# Nanobody design against a Uma2 family endonuclease

Target, a Uma2 family endonuclease from an unclassified Okeania (possibly a single domain): MNSQSIKLVIEVVSSNWSDDYALKLDAYEIMGIKEYWIVDYLGLGGRKFIGYPKQPTFTVNILENGEYKSTQFKDKQLIQSSIFPELKLTVEQIFLAE

Starting nanobody: DVQLVESGGGLVQPGGSLRLSCAASGRSLSRDIVGWFRQAPGKEREFVVAIFGRIPLNDAVSLEGRFTISRDNAKNTVYLQINSLRPEDTAVYYCASSASSIHIVERSGTDYDYWGQGTLVTVSS

Here is the predicted structure of the unmutated complex.
Amino acid sequence: MNSQSIKLVIEVVSSNWSDDYALKLDAYEIMGIKEYWIVDYLGLGGRKFIGYPKQPTFTVNILENGEYKSTQFKDKQLIQSSIFPELKLTVEQIFLAE
Amino acid sequence: DVQLVESGGGLVQPGGSLRLSCAASGRSLSRDIVGWFRQAPGKEREFVVAIFGRIPLNDAVSLEGRFTISRDNAKNTVYLQINSLRPEDTAVYYCASSASSIHIVERSGTDYDYWGQGTLVTVSS
């Protein structure tokens, strides 16, 4: 078994949301980070990035052939991750953080 | 001030179980990454498992599924359940948390801002 560490970056969105969805996404892609998660508890991202109407959004970026493939999850959708394929959590469950 | 306090360590027979606790004060852990690390005598500190919010971040192949992390947000506490204990699990166990909005999930522990003092687990040989 190789000793390669799992490389995941998780960003919790704040008022500076544009960095998370644009600059950091590009930077992490270039660095070869295998997965990059954008956790937007309050739906702060711009409409172009998280859609309309704005709502809490969990974005998983998975590196495939040097490019991120983004999938957004909302509401009762189960999040999907290649690094953690056994996850069985909906966005709603994650964001309600009981 | 943020404090992390581990408890639940002790002497246990092989095959036994322990539940370690990491209680936090001064900051809610509910949206932080919290990791467990351990350091055996004469060895480097090593990553065991982490949790982000309600999401366990563990390598299912390593540790053979014997380590389960969980969180009780009402008590601001993270737990590490250790089952089927073996002598090689003997170590000081540390919890750590990151206050950053950016979390790098890797095994070195360099992304963690706060560390507990540790709790000793001894498995008789």

The site was largely hydrophobic. The binder's CDR3 paired backbone to backbone with the target strand running from Leu8 to Val12. In CDR2, Phe52 rested on target Ile10, Val12 and Val39, while Ile55 and Leu57 covered a patch around target Trp37. CDR1 reached target Tyr41 through Arg31.

Every structure and every effect on binding here came from computation, not experiment. Numbering is sequential along each chain. Each step mutated the reference, the best design up to that point, and was compared with it.

## 1. Positions 55 and 103

Methionine in place of Ile55 and tryptophan in place of His103 were scored together. The predicted verdict was a loss, and the reference stayed.

In CDR2, Met55 kept target Trp37, Leu87, Leu89 and Ile94 but missed Phe58. In CDR3, Trp103 lay against target Ile6 and Val9, without histidine's backbone hydrogen bond to Ile10. Disturbed strand pairing or a poorer fit in the patch could explain the result.

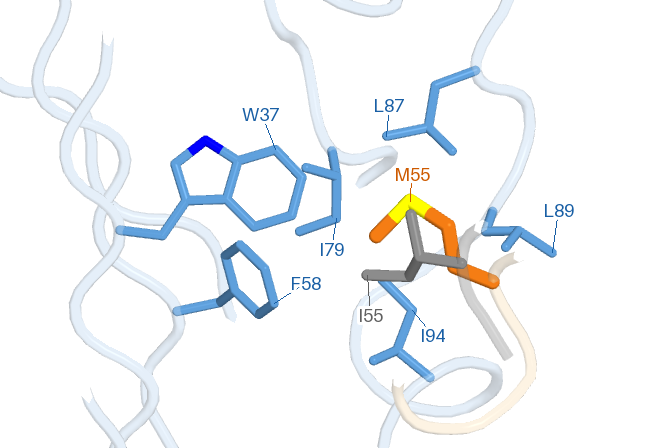
Methionine in place of Ile55 near target Trp37, Phe58 and Ile94, with the old side chain gray, the new one orange and target residues blue. The close-ups each come from a single predicted structure, whose polar contacts are dashed; the text follows the consensus of the predictions, so the two can differ.

## 2. Positions 54 and 101

Isoleucine in place of Arg54, with asparagine in place of Ser101, gave a probably better binder in the prediction. It became the reference.

Arg54 had only grazed the target, whereas isoleucine settled against target Leu89, Gln93, Ile94 and Ala97, a mostly nonpolar surface that plausibly suited it better. Asn101 preserved the backbone bond to target Val12, and binder Arg31 gained a salt bridge to target Glu98. Neither mutation was tested alone.

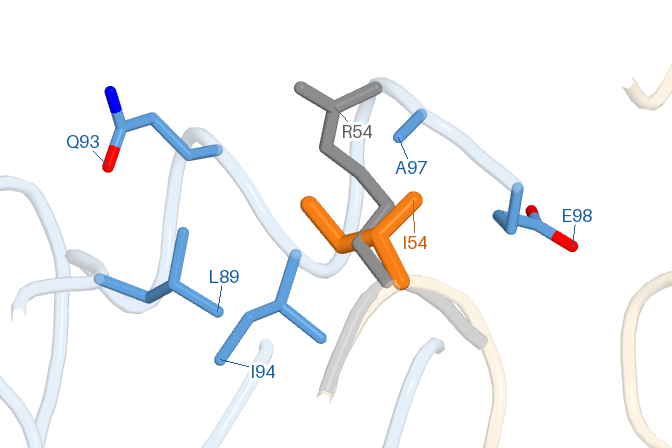
Isoleucine in place of Arg54, with target Leu89, Gln93, Ile94, Ala97 and Glu98.

## 3. Positions 54, 57, 106 and 107

This model had valine in place of Ile54, arginine in place of Leu57, asparagine in place of Glu106 and alanine in place of Arg107. Predicted binding was severely impaired, and the variant was discarded.

No reliable complex emerged. Leu57 had sat against target Leu8, Trp37 and Phe84, where a charge would probably be costly, but the other mutations could also have contributed.

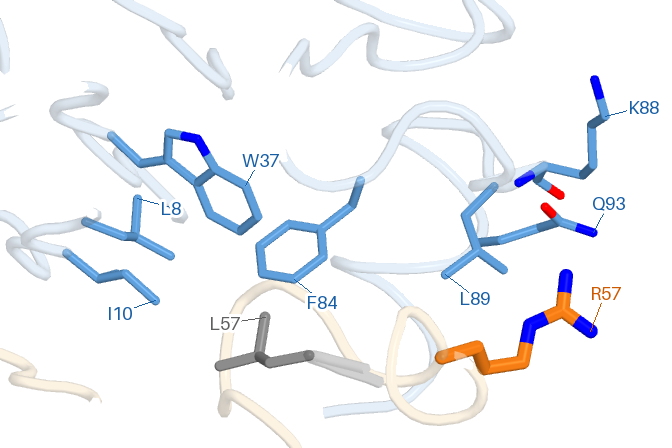
Arginine in place of Leu57, laid onto the reference pose near target Leu8, Trp37 and Phe84.

## 4. Positions 55, 101, 102 and 104

The variant with proline in place of Ile55, glutamate in place of Asn101, asparagine in place of Ile102 and threonine in place of Ile104 was dropped, as it was predicted to bind far worse.

Its placement on the target was uncertain. Proline may have distorted CDR2 at the Trp37 patch, while CDR3 gave up nonpolar side chains that had touched target Glu11 and Ile6.

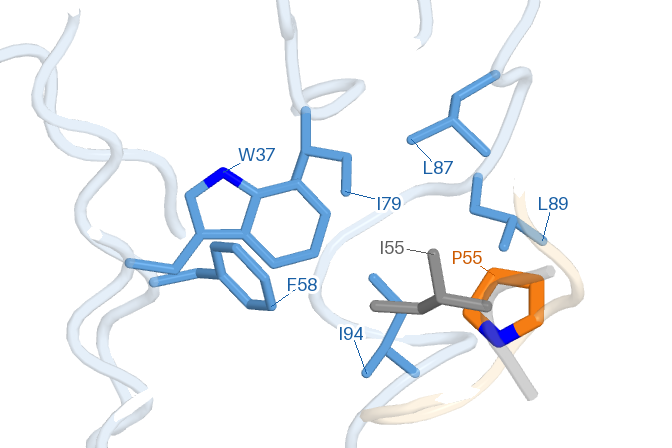
Proline in place of Ile55, overlaid on the reference pose near target Trp37, Phe58 and Leu87.

## 5. Positions 99 and 107

Serine in place of Ala99 and proline in place of Arg107 were scored next. The computed verdict was neutral, and the reference stayed.

Position 99 had no lasting target contact in either form. Proline touched target Gln4 as arginine had, suggesting that this end of CDR3 did not need a positive charge.

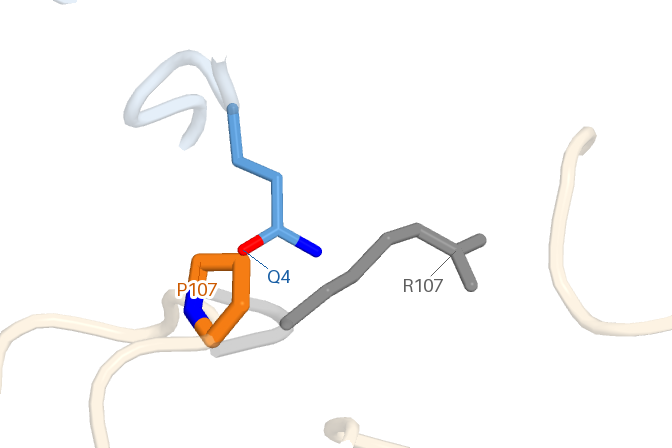
Proline in place of Arg107, beside target Gln4.

## 6. Positions 101 and 106

Serine in place of Asn101, with aspartate in place of Glu106, gave a probably worse binder in the model and was not kept.

Ser101 lost the backbone bond to target Val12 and only brushed Glu11, while Asp106 lost a faint contact with target Ile6. The strand pairing may have frayed, although serine had made that same bond in the starting design.

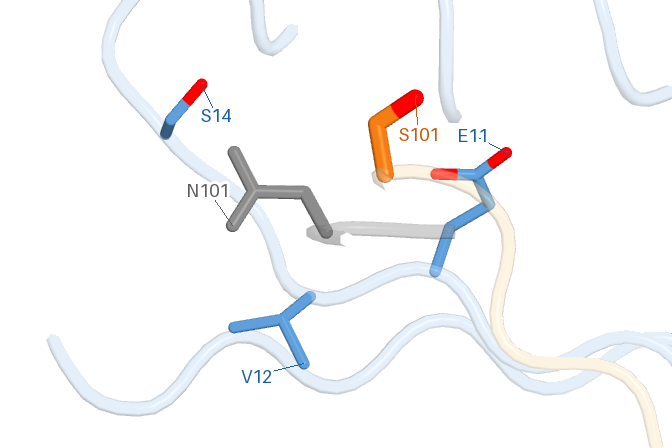
Serine in place of Asn101, with target Glu11, Val12 and Ser14.

## 7. Positions 52 and 107

Here leucine was modeled in place of Phe52 and histidine in place of Arg107. Expected binding was greatly impaired, so neither was kept.

The phenyl ring had spanned target Ile10, Val12 and Val39, but leucine reached only Ile10. His107 left target Gln4 and skimmed Ser5. Since position 107 had tolerated proline, the missing ring was the likelier cause.

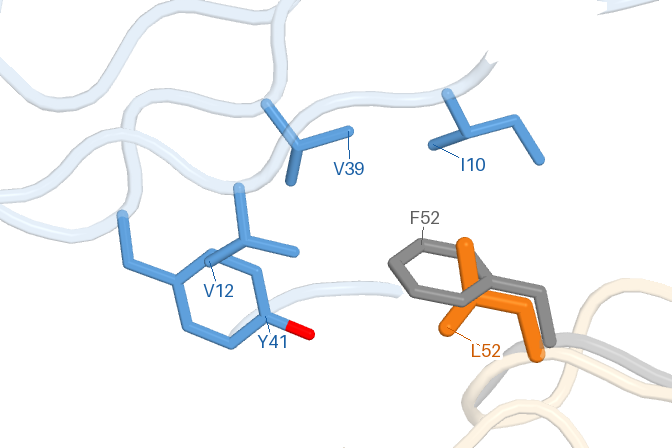
Leucine in place of Phe52, with target Ile10, Val12, Val39 and Tyr41.

## 8. Positions 98, 102, 105 and 107

The variant with threonine in place of Ser98, threonine in place of Ile102, leucine in place of Val105 and proline in place of Arg107 was predicted to bind better. It became the reference.

Thr102 added a hydrogen bond to target Glu11, a natural partner for a hydroxyl. Leu105 kept the backbone bond and packing with target Leu8 but left Ile10, which binder Ile33 now touched. Pro107 lay on target Ser5, and Thr98 made no stable contact. No single mutation could be credited.

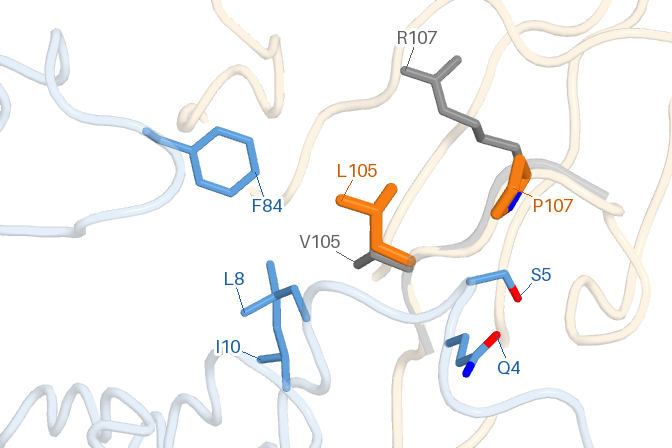
Leucine in place of Val105 and proline in place of Arg107, near target Gln4, Ser5, Leu8 and Ile10.

## 9. Positions 54, 57, 59 and 101

Tyrosine in place of Ile54, phenylalanine in place of Leu57, threonine in place of Asp59 and glutamate in place of Asn101 were scored together. The predicted verdict was a large loss, and the reference stayed.

Tyr54 held target Ala97 but lost Leu89 and Ile94, perhaps being too bulky to fit against them. Thr59 gave up a salt bridge to target Lys7. Phe57 additionally reached target Ile10, and Glu101 hydrogen-bonded to target Ser14, but these gains evidently did not compensate.

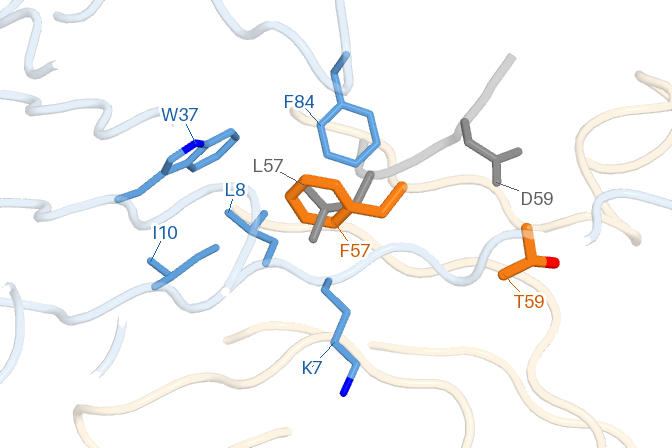
Phenylalanine in place of Leu57 and threonine in place of Asp59, near target Lys7, Trp37 and Phe84.

## 10. Positions 32 and 100

Asparagine in place of Asp32, with glycine in place of Ser100, gave a probably better binder by computation. It became the reference.

Neither position, in CDR1 and CDR3 respectively, held a steady target contact before or after. Binder Arg31 newly touched target Val12. The loops may have settled differently, but the contacts did not really explain the gain.

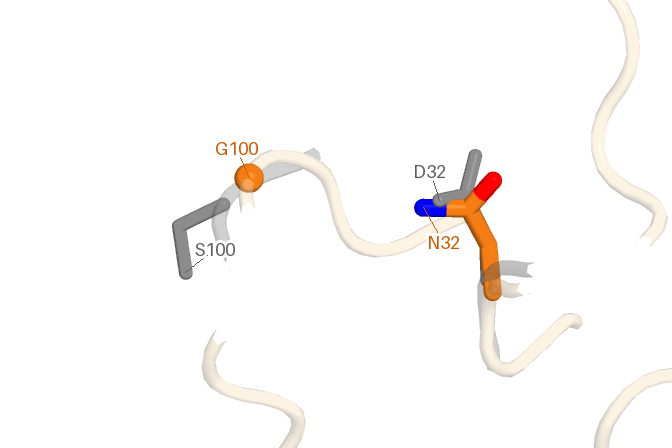
Asparagine in place of Asp32 and glycine in place of Ser100, with no target residue near enough to draw.

## 11. Positions 31 and 57

This model carried histidine in place of Arg31 and tyrosine in place of Leu57. Predicted binding was impaired, and the variant was set aside.

His31 kept target Tyr41 but lost Val12 and the Glu98 salt bridge. Tyr57 shifted off target Leu8 and Trp37 toward Ile83, retaining Phe84, and binder Ile55 lost target Leu89. The larger, more polar tyrosine may have unsettled the hydrophobic patch.

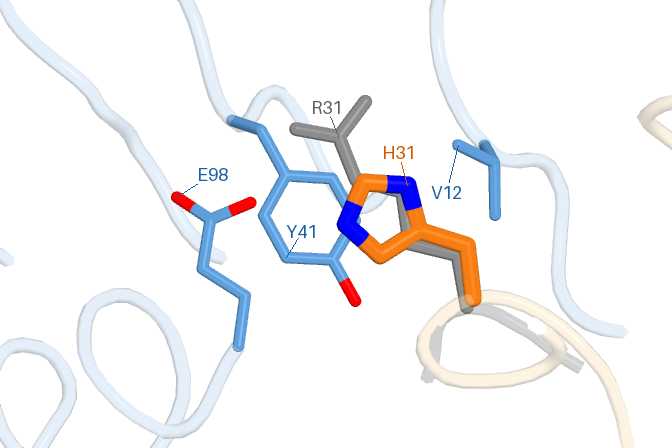
Histidine in place of Arg31, with target Val12, Tyr41 and Glu98.

## 12. Positions 106 and 112

The variant with aspartate in place of Glu106 and phenylalanine in place of Tyr112 brought no predicted gain or loss. The reference stayed.

Asp106 leaned on target Ile6, and position 112 remained without a steady contact. This tolerance of aspartate pointed toward Ser101 as the problem in step 6, though the background had since changed.

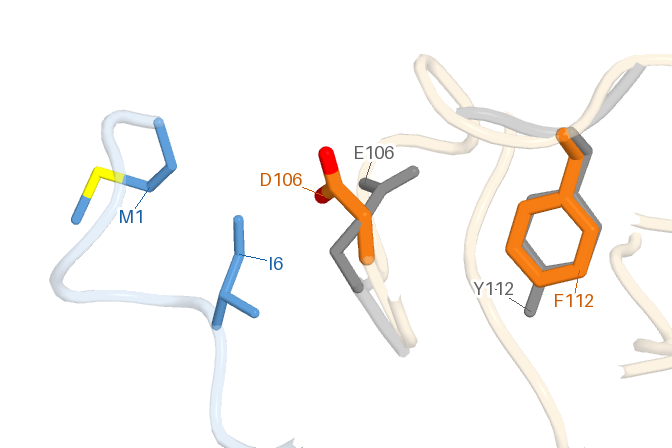
Aspartate in place of Glu106 and phenylalanine in place of Tyr112, with target Met1 and Ile6.

## 13. Positions 52 and 101

Threonine in place of Phe52 and valine in place of Asn101 were scored as a pair. The computed verdict was a large loss, and both were rejected.

The model found no dependable binding position. Threonine was probably too small and polar to cover target Ile10, Val12 and Val39, consistent with step 7, but valine's share was unknown.

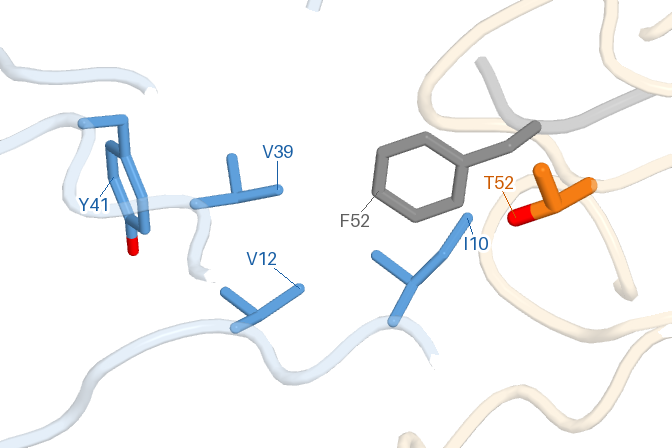
Threonine in place of Phe52, with target Ile10, Val12, Val39 and Tyr41.

## 14. Positions 54 and 59

Arginine in place of Ile54, with phenylalanine in place of Asp59, was predicted to make a probably worse binder and was not kept.

Arginine touched target Ala97 but not Leu89 or Ile94, supporting the reading of step 2 that this surface preferred a compact nonpolar group. Phe59 lay against target Lys7 but could not form aspartate's salt bridge.

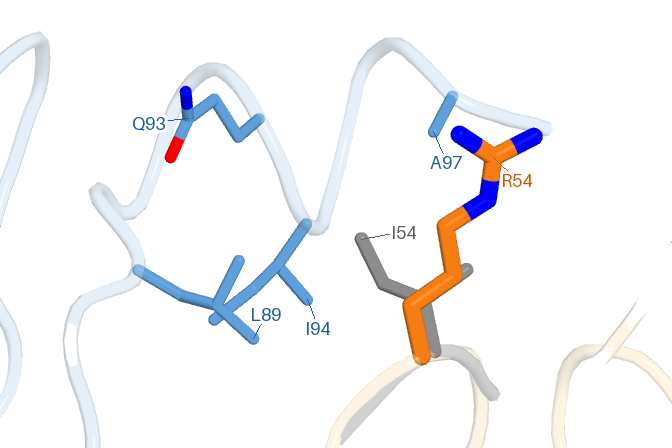
Arginine in place of Ile54, with target Leu89, Gln93, Ile94 and Ala97.

## 15. Positions 31 and 59

Lysine was modeled in place of Arg31 and proline in place of Asp59. Predicted binding appeared unaffected, so the reference stayed.

Lysine, also long and positive, reproduced the contacts with target Val12 and Tyr41 and the Glu98 salt bridge. Binder Ser30 gained a hydrogen bond to Glu98. Proline abandoned the bridge to target Lys7, which therefore seemed dispensable, making position 54 the stronger suspect in steps 9 and 14.

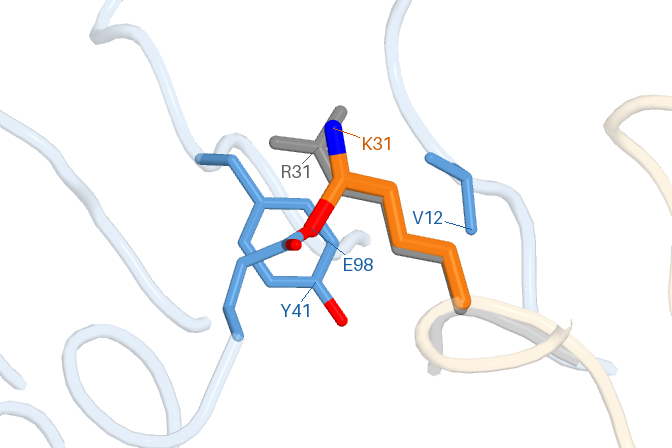
Lysine in place of Arg31, with target Val12, Tyr41 and Glu98.

## 16. Positions 33 and 52

The variant with valine in place of Ile33 and arginine in place of Phe52 was dropped, with far worse predicted binding.

No trustworthy complex was obtained. Both original side chains had rested on target Ile10. Arginine would have brought a charge onto that nonpolar surface, probably a greater disruption than shortening Ile33.

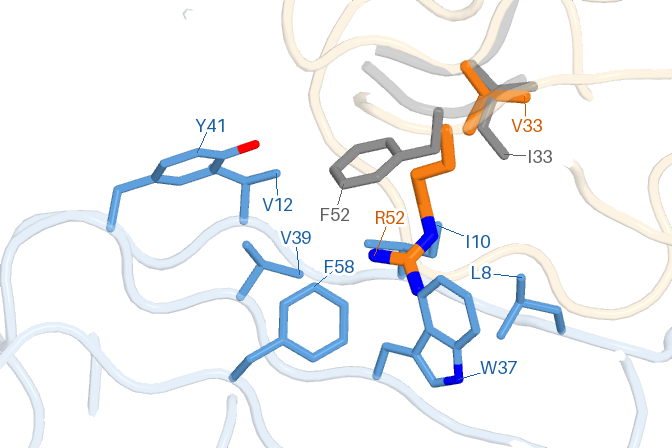
Arginine in place of Phe52 and valine in place of Ile33, laid onto the reference pose near target Ile10, Val12 and Val39.

## 17. Positions 31 and 104

Glycine in place of Arg31 and valine in place of Ile104 were scored together. The predicted verdict was neutral, and the reference stayed.

Valine covered target Ile6 and Val9 as isoleucine had. Glycine lost arginine's packing and salt bridge, but its backbone hydrogen-bonded to target Glu98, as did binder Ser30. Either these bonds compensated or the arginine side chain had contributed little.

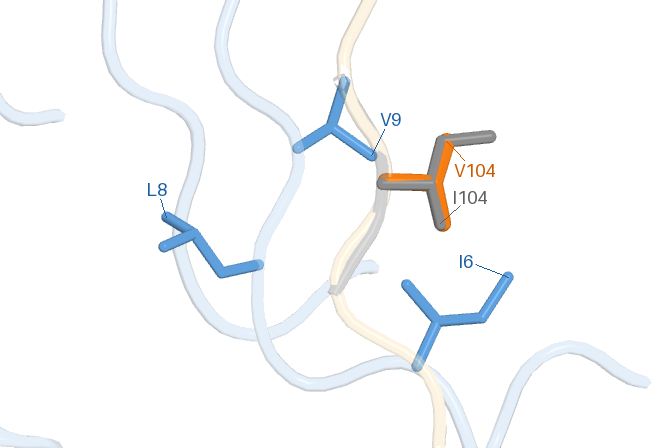
Valine in place of Ile104, with target Ile6, Leu8 and Val9.

## 18. Positions 31 and 103

Glutamine in place of Arg31, with phenylalanine in place of His103, gave a probably worse binder in the prediction and was discarded.

Gln31 traded the salt bridge to target Glu98 for a hydrogen bond and left Val12. Phe103 kept the backbone bond to target Ile10 and reached Val12, but binder Ile33 lost Ile10. Since glycine had been tolerated at position 31, crowding by Phe103 was a plausible cause.

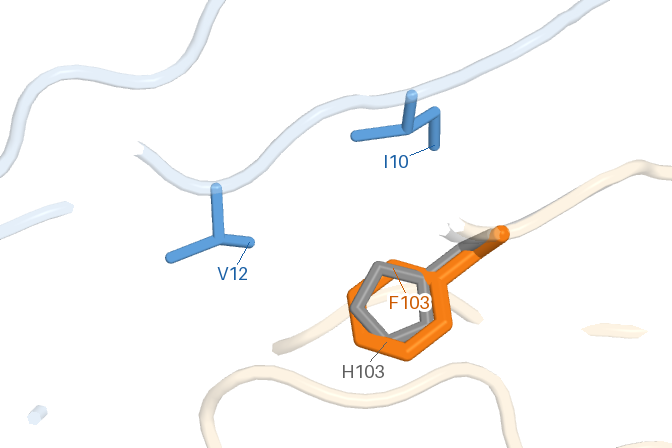
Phenylalanine in place of His103, with target Ile10 and Val12.

## 19. Positions 103 and 104

Glutamate was modeled in place of His103 and tryptophan in place of Ile104. Expected binding was impaired, and the reference stayed.

Glu103 retained the backbone bond but put a charge beside nonpolar target Ile10, which binder Ile33 again lost. Trp104 extended beyond target Ile6 and Val9 to Tyr28 and Met31, yet the wider contact brought no net benefit.

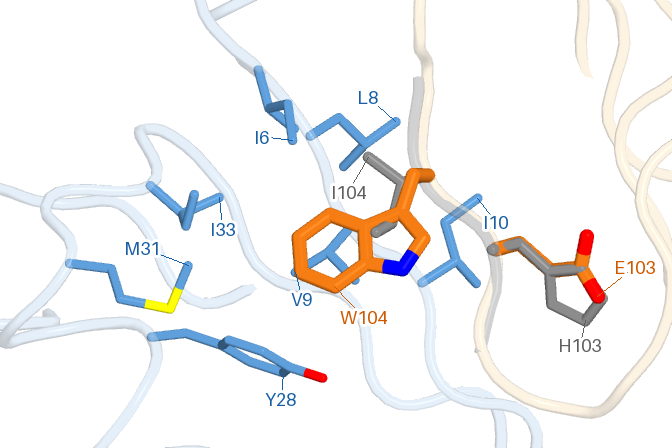
Tryptophan in place of Ile104 and glutamate in place of His103, near target Val9, Ile10, Tyr28 and Met31.

## The final design

The best design came from step 10 and also carried the mutations of steps 2 and 8. It was predicted to bind far better than the start, with a confidently modeled interface.

Final nanobody: DVQLVESGGGLVQPGGSLRLSCAASGRSLSRNIVGWFRQAPGKEREFVVAIFGIIPLNDAVSLEGRFTISRDNAKNTVYLQINSLRPEDTAVYYCASTAGNTHILEPSGTDYDYWGQGTLVTVSS

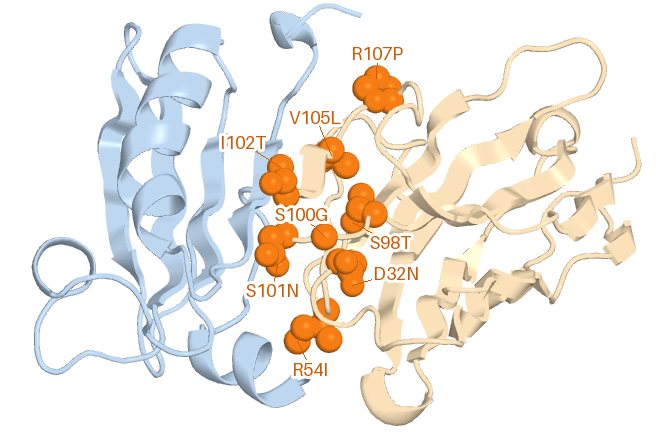
The final complex, with the target pale blue, the binder pale orange and side chains differing from the start as orange spheres.

## What the predictions favored

Mutations always came in groups, so these preferences are inferences. The predictions favored a CDR3 whose backbone at 101, 103 and 105 paired with target Val12, Ile10 and Leu8. The best version had asparagine at 101, threonine at 102 for target Glu11, histidine at 103, and aliphatic side chains at 104 and 105.

In CDR2, they favored phenylalanine at 52 over target Ile10, Val12 and Val39, isoleucine at 54 against target Leu89 and Ile94, and Ile55 and Leu57 on the Trp37 patch. Binder positions 31, 59, 106 and 107 were more forgiving, and neither salt bridge seemed essential.

The changes to avoid, by these predictions, were smaller or charged residues at 52, arginine or aromatic rings at 54 and 57, and tryptophan, phenylalanine or glutamate at 103. Extra bulk sometimes added contacts, but a close nonpolar fit and intact strand pairing appeared to matter more.